The target is a GNAT family acetyltransferase from Paenibacillus.

Target sequence: MRNGLRSAYSGCDVSKEQRYEWMTKYEIPENRQFLQAVQDGGDVGELRLRLAIVLQATGECIGWCNTGPKDELPHPNREIMYGISNRYYNKGYTTQAVRGLIQYLFQHTQVAELSAVAALHNHASNKVLQKSGFQYIGEIALEDGQHHYYRLSKTE

Starting minibinder, in which all substitutions are made: ENDVILVAMFDDGSIIDIKNNKRYVIYVDKDGAFIYKPSDEPEEIKEKDLDEIKDIVKRILKKI

Structure prediction before any mutation:
Amino acid sequence: MRNGLRSAYSGCDVSKEQRYEWMTKYEIPENRQFLQAVQDGGDVGELRLRLAIVLQATGECIGWCNTGPKDELPHPNREIMYGISNRYYNKGYTTQAVRGLIQYLFQHTQVAELSAVAALHNHASNKVLQKSGFQYIGEIALEDGQHHYYRLSKTE
Amino acid sequence: ENDVILVAMFDDGSIIDIKNNKRYVIYVDKDGAFIYKPSDEPEEIKEKDLDEIKDIVKRILKKI
């Protein structure tokens, strides 16, 4: 998704129903299974992890950062996805979150390669992926349009 | 590099910074923002306080 504000929540810009839905439907049910697999040796398979981005100075939730398989992508298809409140754009926070999740996955799981996509016109998201060390592969046609397609290998 | 952290919430109401295994609690401040604060007493809430924490989280999420 090109803009996380419409498909996710921030700490200040979404309805109460969206915040409740996100926590109960996605974040809470999936996280236990993923972190149990990490404890059991790191084979996370196709499990999903959904995290809140929290600003350390204030404690405010400012976005989300997630990982899981994306069926539309060629294998290995474990994707990193993210979204941040527009109040916090262009401050490096998304790049820090994405780098943090990458480091976690490579250090604590058997994941060896990650994928990510960004819509062609989403310059901020494309910059995040470039600054996070992803290598540009090319364009890929997804159901909601053309995207830049990126990959990152553990040894790179 | 230290400006943001990543936290996971679980079905028992616990909240953990996945990088440090540090525990957090959540509340909504006077302006409606979700605020996460470190918890200094994670072991005291594991058994007898878990149901209360789940209820508090559910009430906060429903009221928001």
């Amino acid at each position: 998704m090109r803009n996380g504000l419409r498909s996710a929540y921030s700490g200040c810009d979404v309805s109460k129903e969206q915040r409740y839905e996100w926590m109960t439907k996605y974040e809470i049910p999936e996280n236990r299974q993923f972190l149990q697999a990490v404890q059991d040796g790191g084979d996370v398979g196709e499990l999903r992890l959904r995290l809140a981005i929290v600003l350390q100075a204030t404690g405010e939730c400012i976005g989300w950062c997630n990982t899981g398989p994306k069926d539309e992508l060629p294998h290995p298809n474990r994707e990193i996805m993210y979204g941040i409140s527009n109040r916090y754009y262009n401050k490096g926070y998304t790049t820090q979150a994405v780098r943090g999740l990458i480091q976690y996955l490579f250090q604590h799981t058997q994941v060896a390669e990650l994928s990510a996509v960004a819509a062609l016109h989403n310059h901020a998201s494309n910059k995040v992926l470039q600054k996070s060390g992803f290598q540009y592969i090319g364009e890929i046609a997804l159901e909601d349009g053309q995207h830049h397609y990126y990959r990152l290998s553990k040894t790179e | 590099e230290n400006d943001v952290i990543l936290v996971a919430m679980f079905d028992d109401g616990s909240i953990i910074d996945i990088k440090n295994n540090k525990r957090y609690v959540i509340y909504v401040d006077k302006d409606g923002a979700f605020i996460y604060k470190p918890s200094d007493e994670p072991e005291e809430i594991k058994e007898k306080d878990l149901d209360e924490i789940k209820d508090i989280v559910k009430r906060i999420l429903k009221k928001i």

Every structure and binding effect described here is a computational prediction, not a measurement.

## Variant 1

Problem: Can N21G out-bind the starting design?

Solution: Yes, it is predicted to, and it becomes the current lead. Neither residue at this loop position steadily touches the target, and binder K19 loses a hydrogen bond to target Q103, so contacts do not explain the gain.

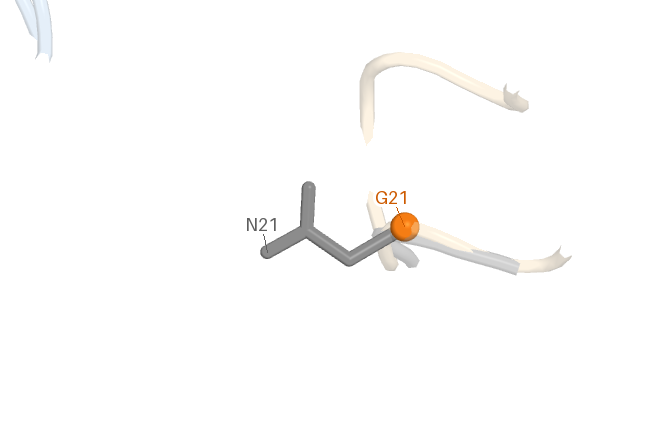
N21G, with no target residue close enough to draw; close-ups show old side chains gray, new ones orange and target residues blue. Dashes in these pictures mark polar contacts in a single prediction; some don't hold up in repeat predictions, and the text doesn't count them.

## Variant 2

Problem: Is F10I a help, a hindrance or neither?

Solution: Neither, by prediction, so the lead stands. In the binder's first strand, phenylalanine lies against target N31, R32 and L35, while isoleucine reaches only N31. The ring appears dispensable.

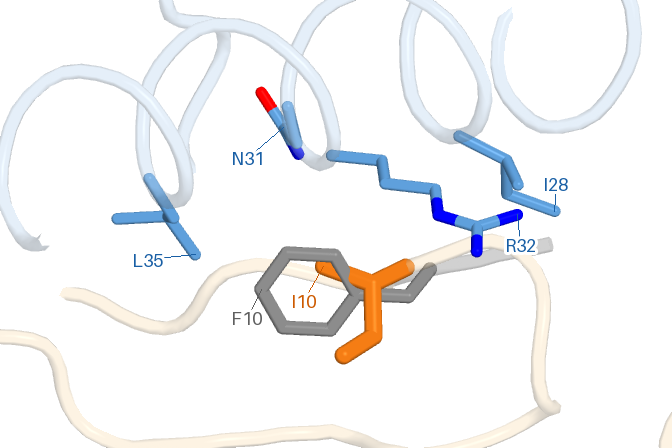
F10I with target I28, N31, R32 and L35.

## Variant 3

Problem: Should we worry about V4I+K30W?

Solution: Yes, predicted binding worsens sharply. Isoleucine keeps valine's first-strand contacts with target I53, L55, Y93, Q96 and A97, adding V54, but the binder shifts and its M9 loses target I28 and N31. Crowding is plausible, though K30W, in a loop without steady target contact, could be responsible.

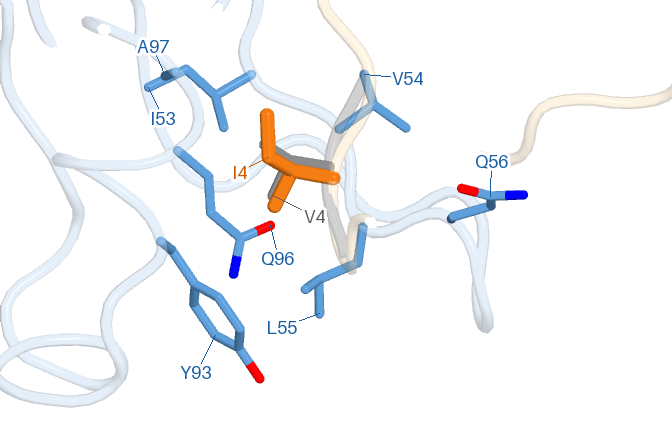
V4I with target I53, L55, Y93, Q96 and A97.

## Variant 4

Problem: Does V7A+D17V compromise binding?

Solution: No, it strengthens predicted binding and becomes the current lead. Alanine keeps the backbone pairing with target A52 but gives up valine's contact with target V54. Position 17, in the second strand, makes no steady contact either way. The binder resettles, bringing its V4 against target V54. Neither substitution can take sole credit.

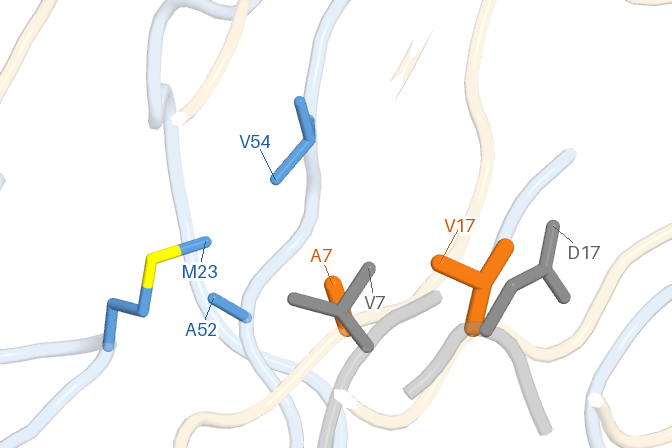
V7A+D17V with target M23, A52 and V54.

## Variant 5

Problem: Can I5V+A7V out-bind the current lead?

Solution: No, the prediction is a tie, and the lead stays. V5 preserves isoleucine's contacts with target V54 and Q56, and V7 regains target V54. Alanine at 7 therefore seems unnecessary for the previous gain.

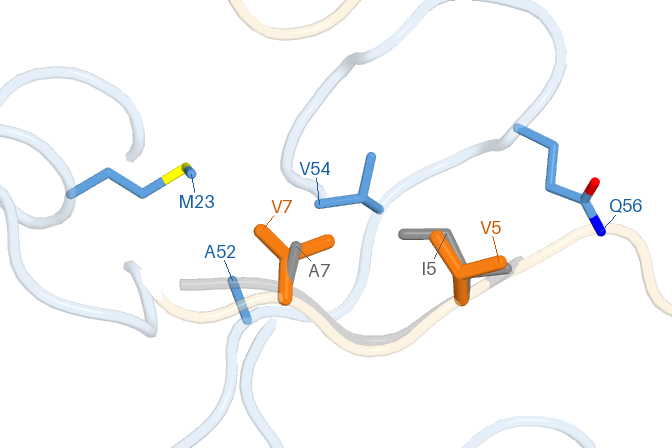
I5V+A7V with target M23, A52, V54 and Q56.

## Variant 6

Problem: What is your verdict on K19R+K63M?

Solution: Predicted binding hardly changes, so neither is kept. Arginine retains the hydrogen bond that lysine now makes from the second strand to target Q56. In the binder's helix, methionine trades target T58 for Y20 and E60 while keeping G59.

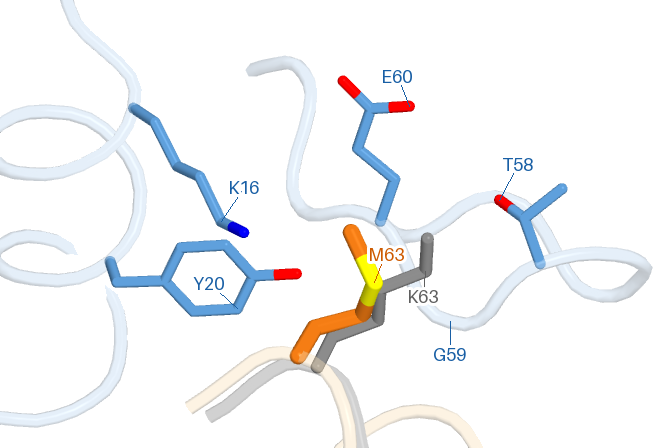
K63M with target Y20, T58, G59 and E60.

## Variant 7

Problem: Is there reason to fear A7L+E52Q?

Solution: Yes, binding is predicted to be far worse. Leucine keeps the backbone pairing with target A52 but adds no packing, and binder D11 loses its salt bridge to target R32. Leucine may be too large where alanine and valine fit, although E52Q, a helix substitution without steady target contact, is not cleared.

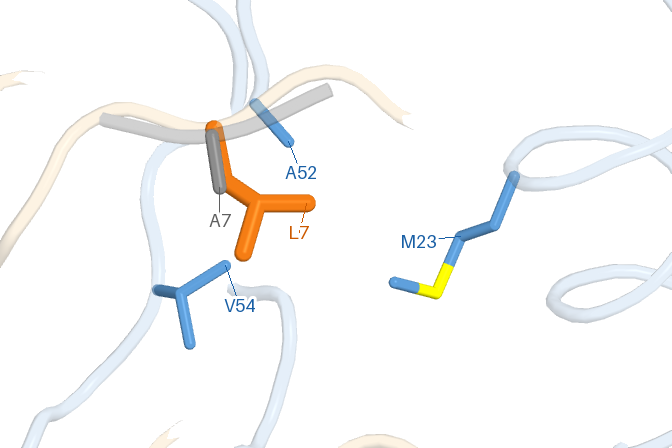
A7L with target M23, A52 and V54.

## Variant 8

Problem: Is binding compromised by R23Y+R59H?

Solution: Yes, severely, in the prediction. In the third strand, tyrosine keeps target Y104 and reaches V38 and H108, but loses arginine's packing and hydrogen bond with target L35. In the helix, histidine moves a hydrogen bond from the backbone of target Q56 to that of A57. Rings may substitute poorly for arginine's flexible reach at either site.

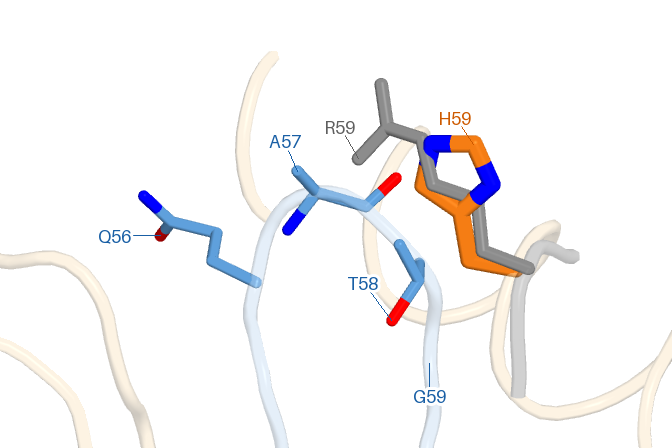
R59H with target Q56, A57, T58 and G59.

## Variant 9

Problem: Can R59Q bind better than the current lead?

Solution: No, it is predicted to fall short. Glutamine still touches target T58 but loses A57 and the hydrogen bond to the Q56 backbone. This lone substitution suggests that arginine's length or charge matters at that target loop.

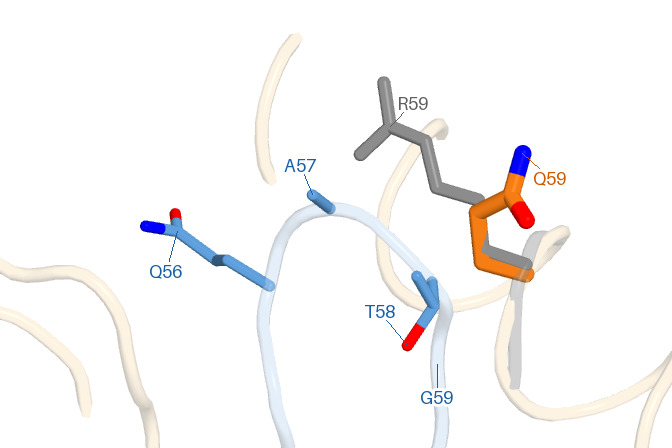
R59Q with target Q56, A57, T58 and G59.

## Variant 10

Problem: Does G21E+E41Y help, hinder or do neither?

Solution: Neither, in the model, and the lead holds. Glutamate keeps the backbone hydrogen bond that glycine now makes to target H108 and adds contact with target Q103. Tyrosine loses loop position 41's faint contact with target H108. Glycine at 21 is apparently not essential.

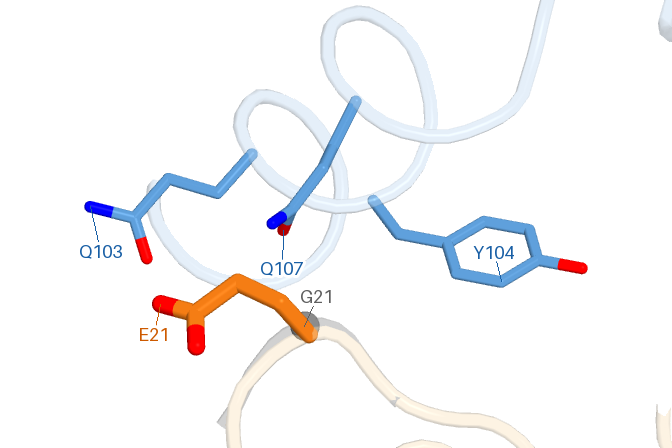
G21E with target Q103, Y104 and Q107.

## Variant 11

Problem: Should I5L+F10L concern us?

Solution: No, it seems to leave predicted binding alone, and the lead is unchanged. L5 reproduces isoleucine's contacts with target V54 and Q56. L10 keeps target L35 while giving up I28 and R32, again suggesting that the ring is optional.

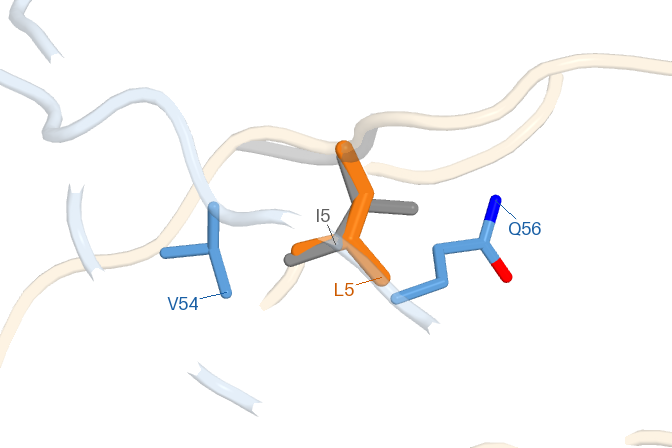
I5L with target V54 and Q56.

## Variant 12

Problem: Does E41K weaken binding?

Solution: No, predicted binding is intact but no better, so E41 stays. Glutamate only grazes target H108, whereas lysine rests against it and hydrogen-bonds to its backbone. Neighboring binder D40 loses target V38 and Y104, perhaps cancelling any benefit.

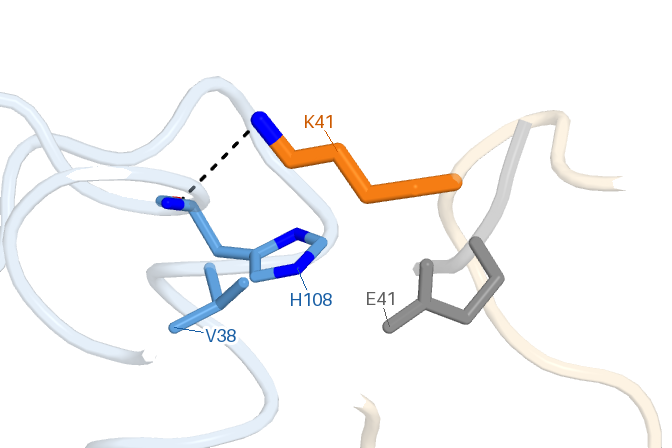
E41K with target V38 and H108.

## Variant 13

Problem: Can I18Y+K19N beat the current lead?

Solution: No, it is predicted to fall far short. In the second strand, tyrosine meets target Y104 as isoleucine does, while the shorter asparagine loses lysine's hydrogen bond to target Q56. Lost reach, added bulk or both may be responsible.

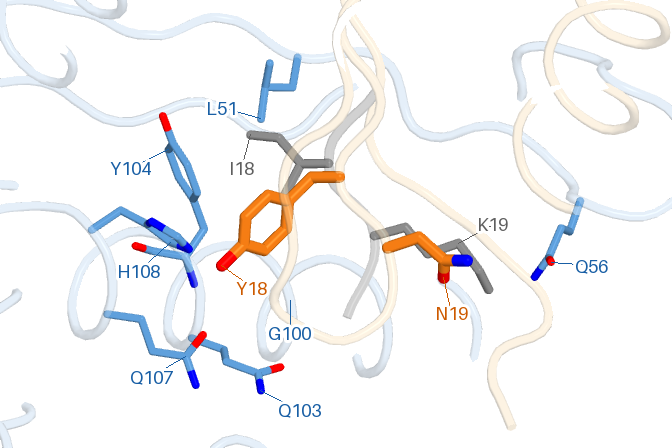
I18Y+K19N with target L51, Q56, Q103 and Y104.

## Variant 14

Problem: How would you judge I5L+A8P?

Solution: A large predicted hindrance, with no reliable placement of the binder. In the lead, A8 only brushes target M23, N31, R50 and L51. Since I5L is tolerated in variant 11, proline is the likely culprit: its rigid ring and missing backbone NH could distort the strand that pairs with the target.

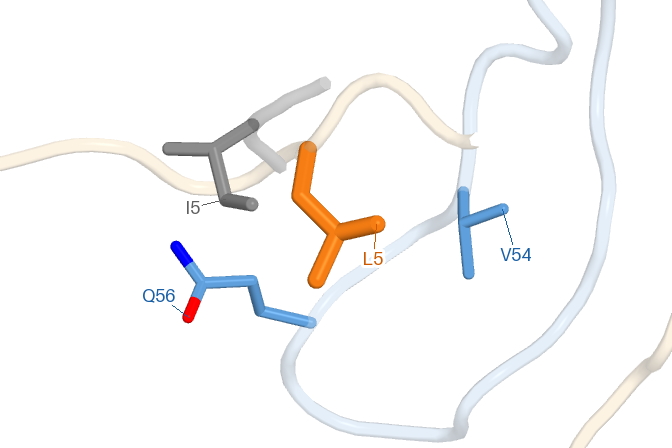
I5L with target V54 and Q56.

## Variant 15

Problem: Might E1N+V4T wreck binding?

Solution: No, predicted binding is about the same, and the lead remains. Position 1 has no steady contact either way. Threonine, shaped like valine but polar, keeps target I53 and Y93 and loses V54, L55 and A97. Its side-chain hydrogen bond to target Q96 may compensate.

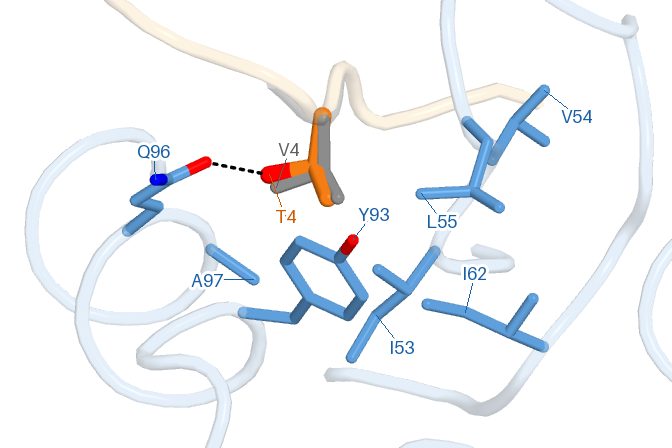
V4T with target I53, L55, Y93, Q96 and A97.

## Variant 16

Problem: Does D3V+I16Q undermine binding?

Solution: No, predicted binding holds level, so the lead is retained. Just before the first strand, valine loses aspartate's side-chain hydrogen bond to target Q96 but preserves the backbone bonds to target Q56 and Q96, which may matter more. In the second strand, glutamine loosens isoleucine's contact with target L35.

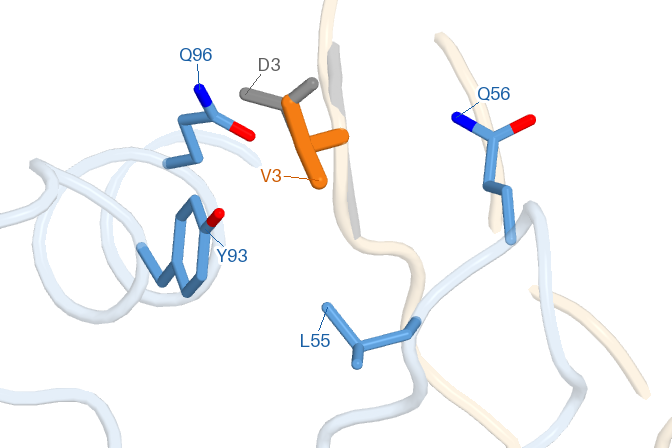
D3V with target Q56, Y93 and Q96.

## Variant 17

Problem: Can F10L+D40H outdo the current lead?

Solution: Yes, it is predicted to, and it takes over as lead. Leucine keeps only target L35. Histidine, in a loop, keeps target Q39 but drops aspartate's contacts with V38 and Y104. Binder M9 gains a backbone hydrogen bond to target M23, though that also appears in tied variants. F10L ties when paired with I5L, which points toward D40H without isolating it.

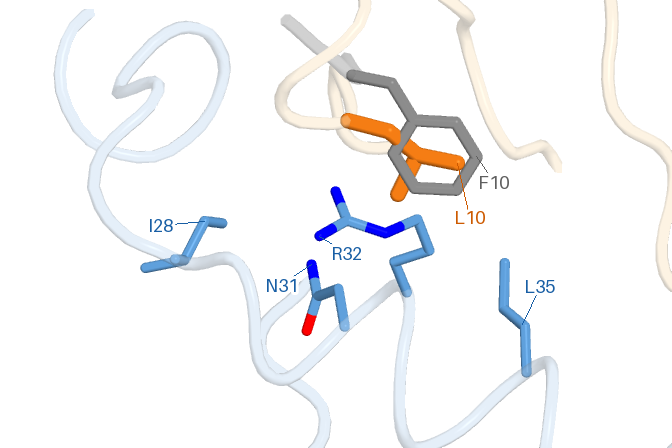
F10L with target I28, N31, R32 and L35.

## Variant 18

Problem: Is D11E helpful, harmful or neither?

Solution: Neither, according to the prediction, so D11 stays. Both acids form a salt bridge from this loop to target R32, and the longer glutamate also lies against it. The shared charge probably matters more than length.

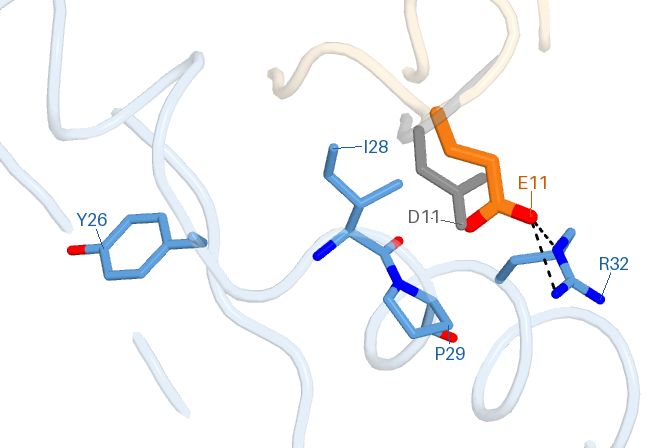
D11E with target Y26, I28, P29 and R32.

## Variant 19

Problem: Should we be uneasy about I5W?

Solution: Yes, binding is predicted to worsen. Tryptophan keeps the backbone pairing with target V54 and adds a hydrogen bond to target Q56, but loses side-chain packing with V54. Binder V4 also loses target V54 and L55. The large ring seems to disturb a site that accepts isoleucine, valine and leucine.

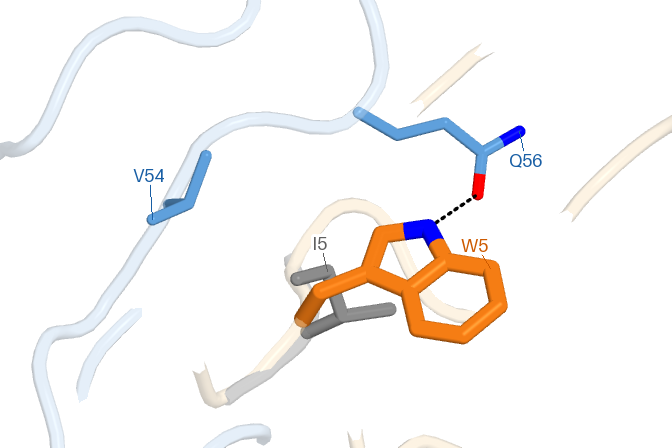
I5W with target V54 and Q56.

## The final design

The best design overall is variant 17, carrying V7A+F10L+D17V+N21G+D40H. Its interface is confidently modelled, and it is predicted to bind far better than the start.

Final sequence: ENDVILAAMLDDGSIIVIKNGKRYVIYVDKDGAFIYKPSHEPEEIKEKDLDEIKDIVKRILKKI

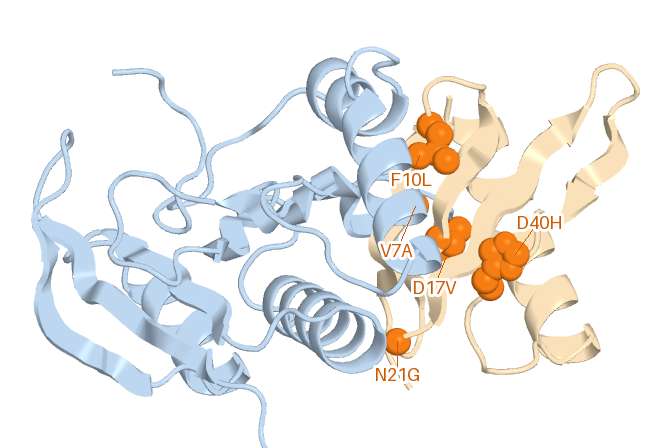
The final complex, with the target pale blue, the binder pale orange and side chains that differ from the start as orange spheres.

## What this target wants

The predictions favor an unbroken strand pairing, with the backbones of binder positions 3, 5 and 7 bonded to target Q56, V54 and A52. Along it they favor valine or threonine at 4, a medium aliphatic side chain at 5, and alanine or valine at 7. Binder L6, never varied, sits against target L51, I53, A97 and L101. Position 10 needs no aromatic ring.

Around this strand, they favor arginine at 59 and lysine or arginine at 19, both reaching target Q56. Either acid at 11 pairs with target R32, and binder I18 and R23 are best left against target Y104. G21, V17 and H40 accompany predicted gains that their contacts do not explain.

The predictions disfavor tryptophan at 5, glutamine at 59 and, very probably, proline at 8. Larger side chains at 4, 7 and 18, asparagine at 19 and rings at 23 and 59 are suspect, though each is tested only alongside another substitution. Extra contacts alone do not reliably improve predicted binding.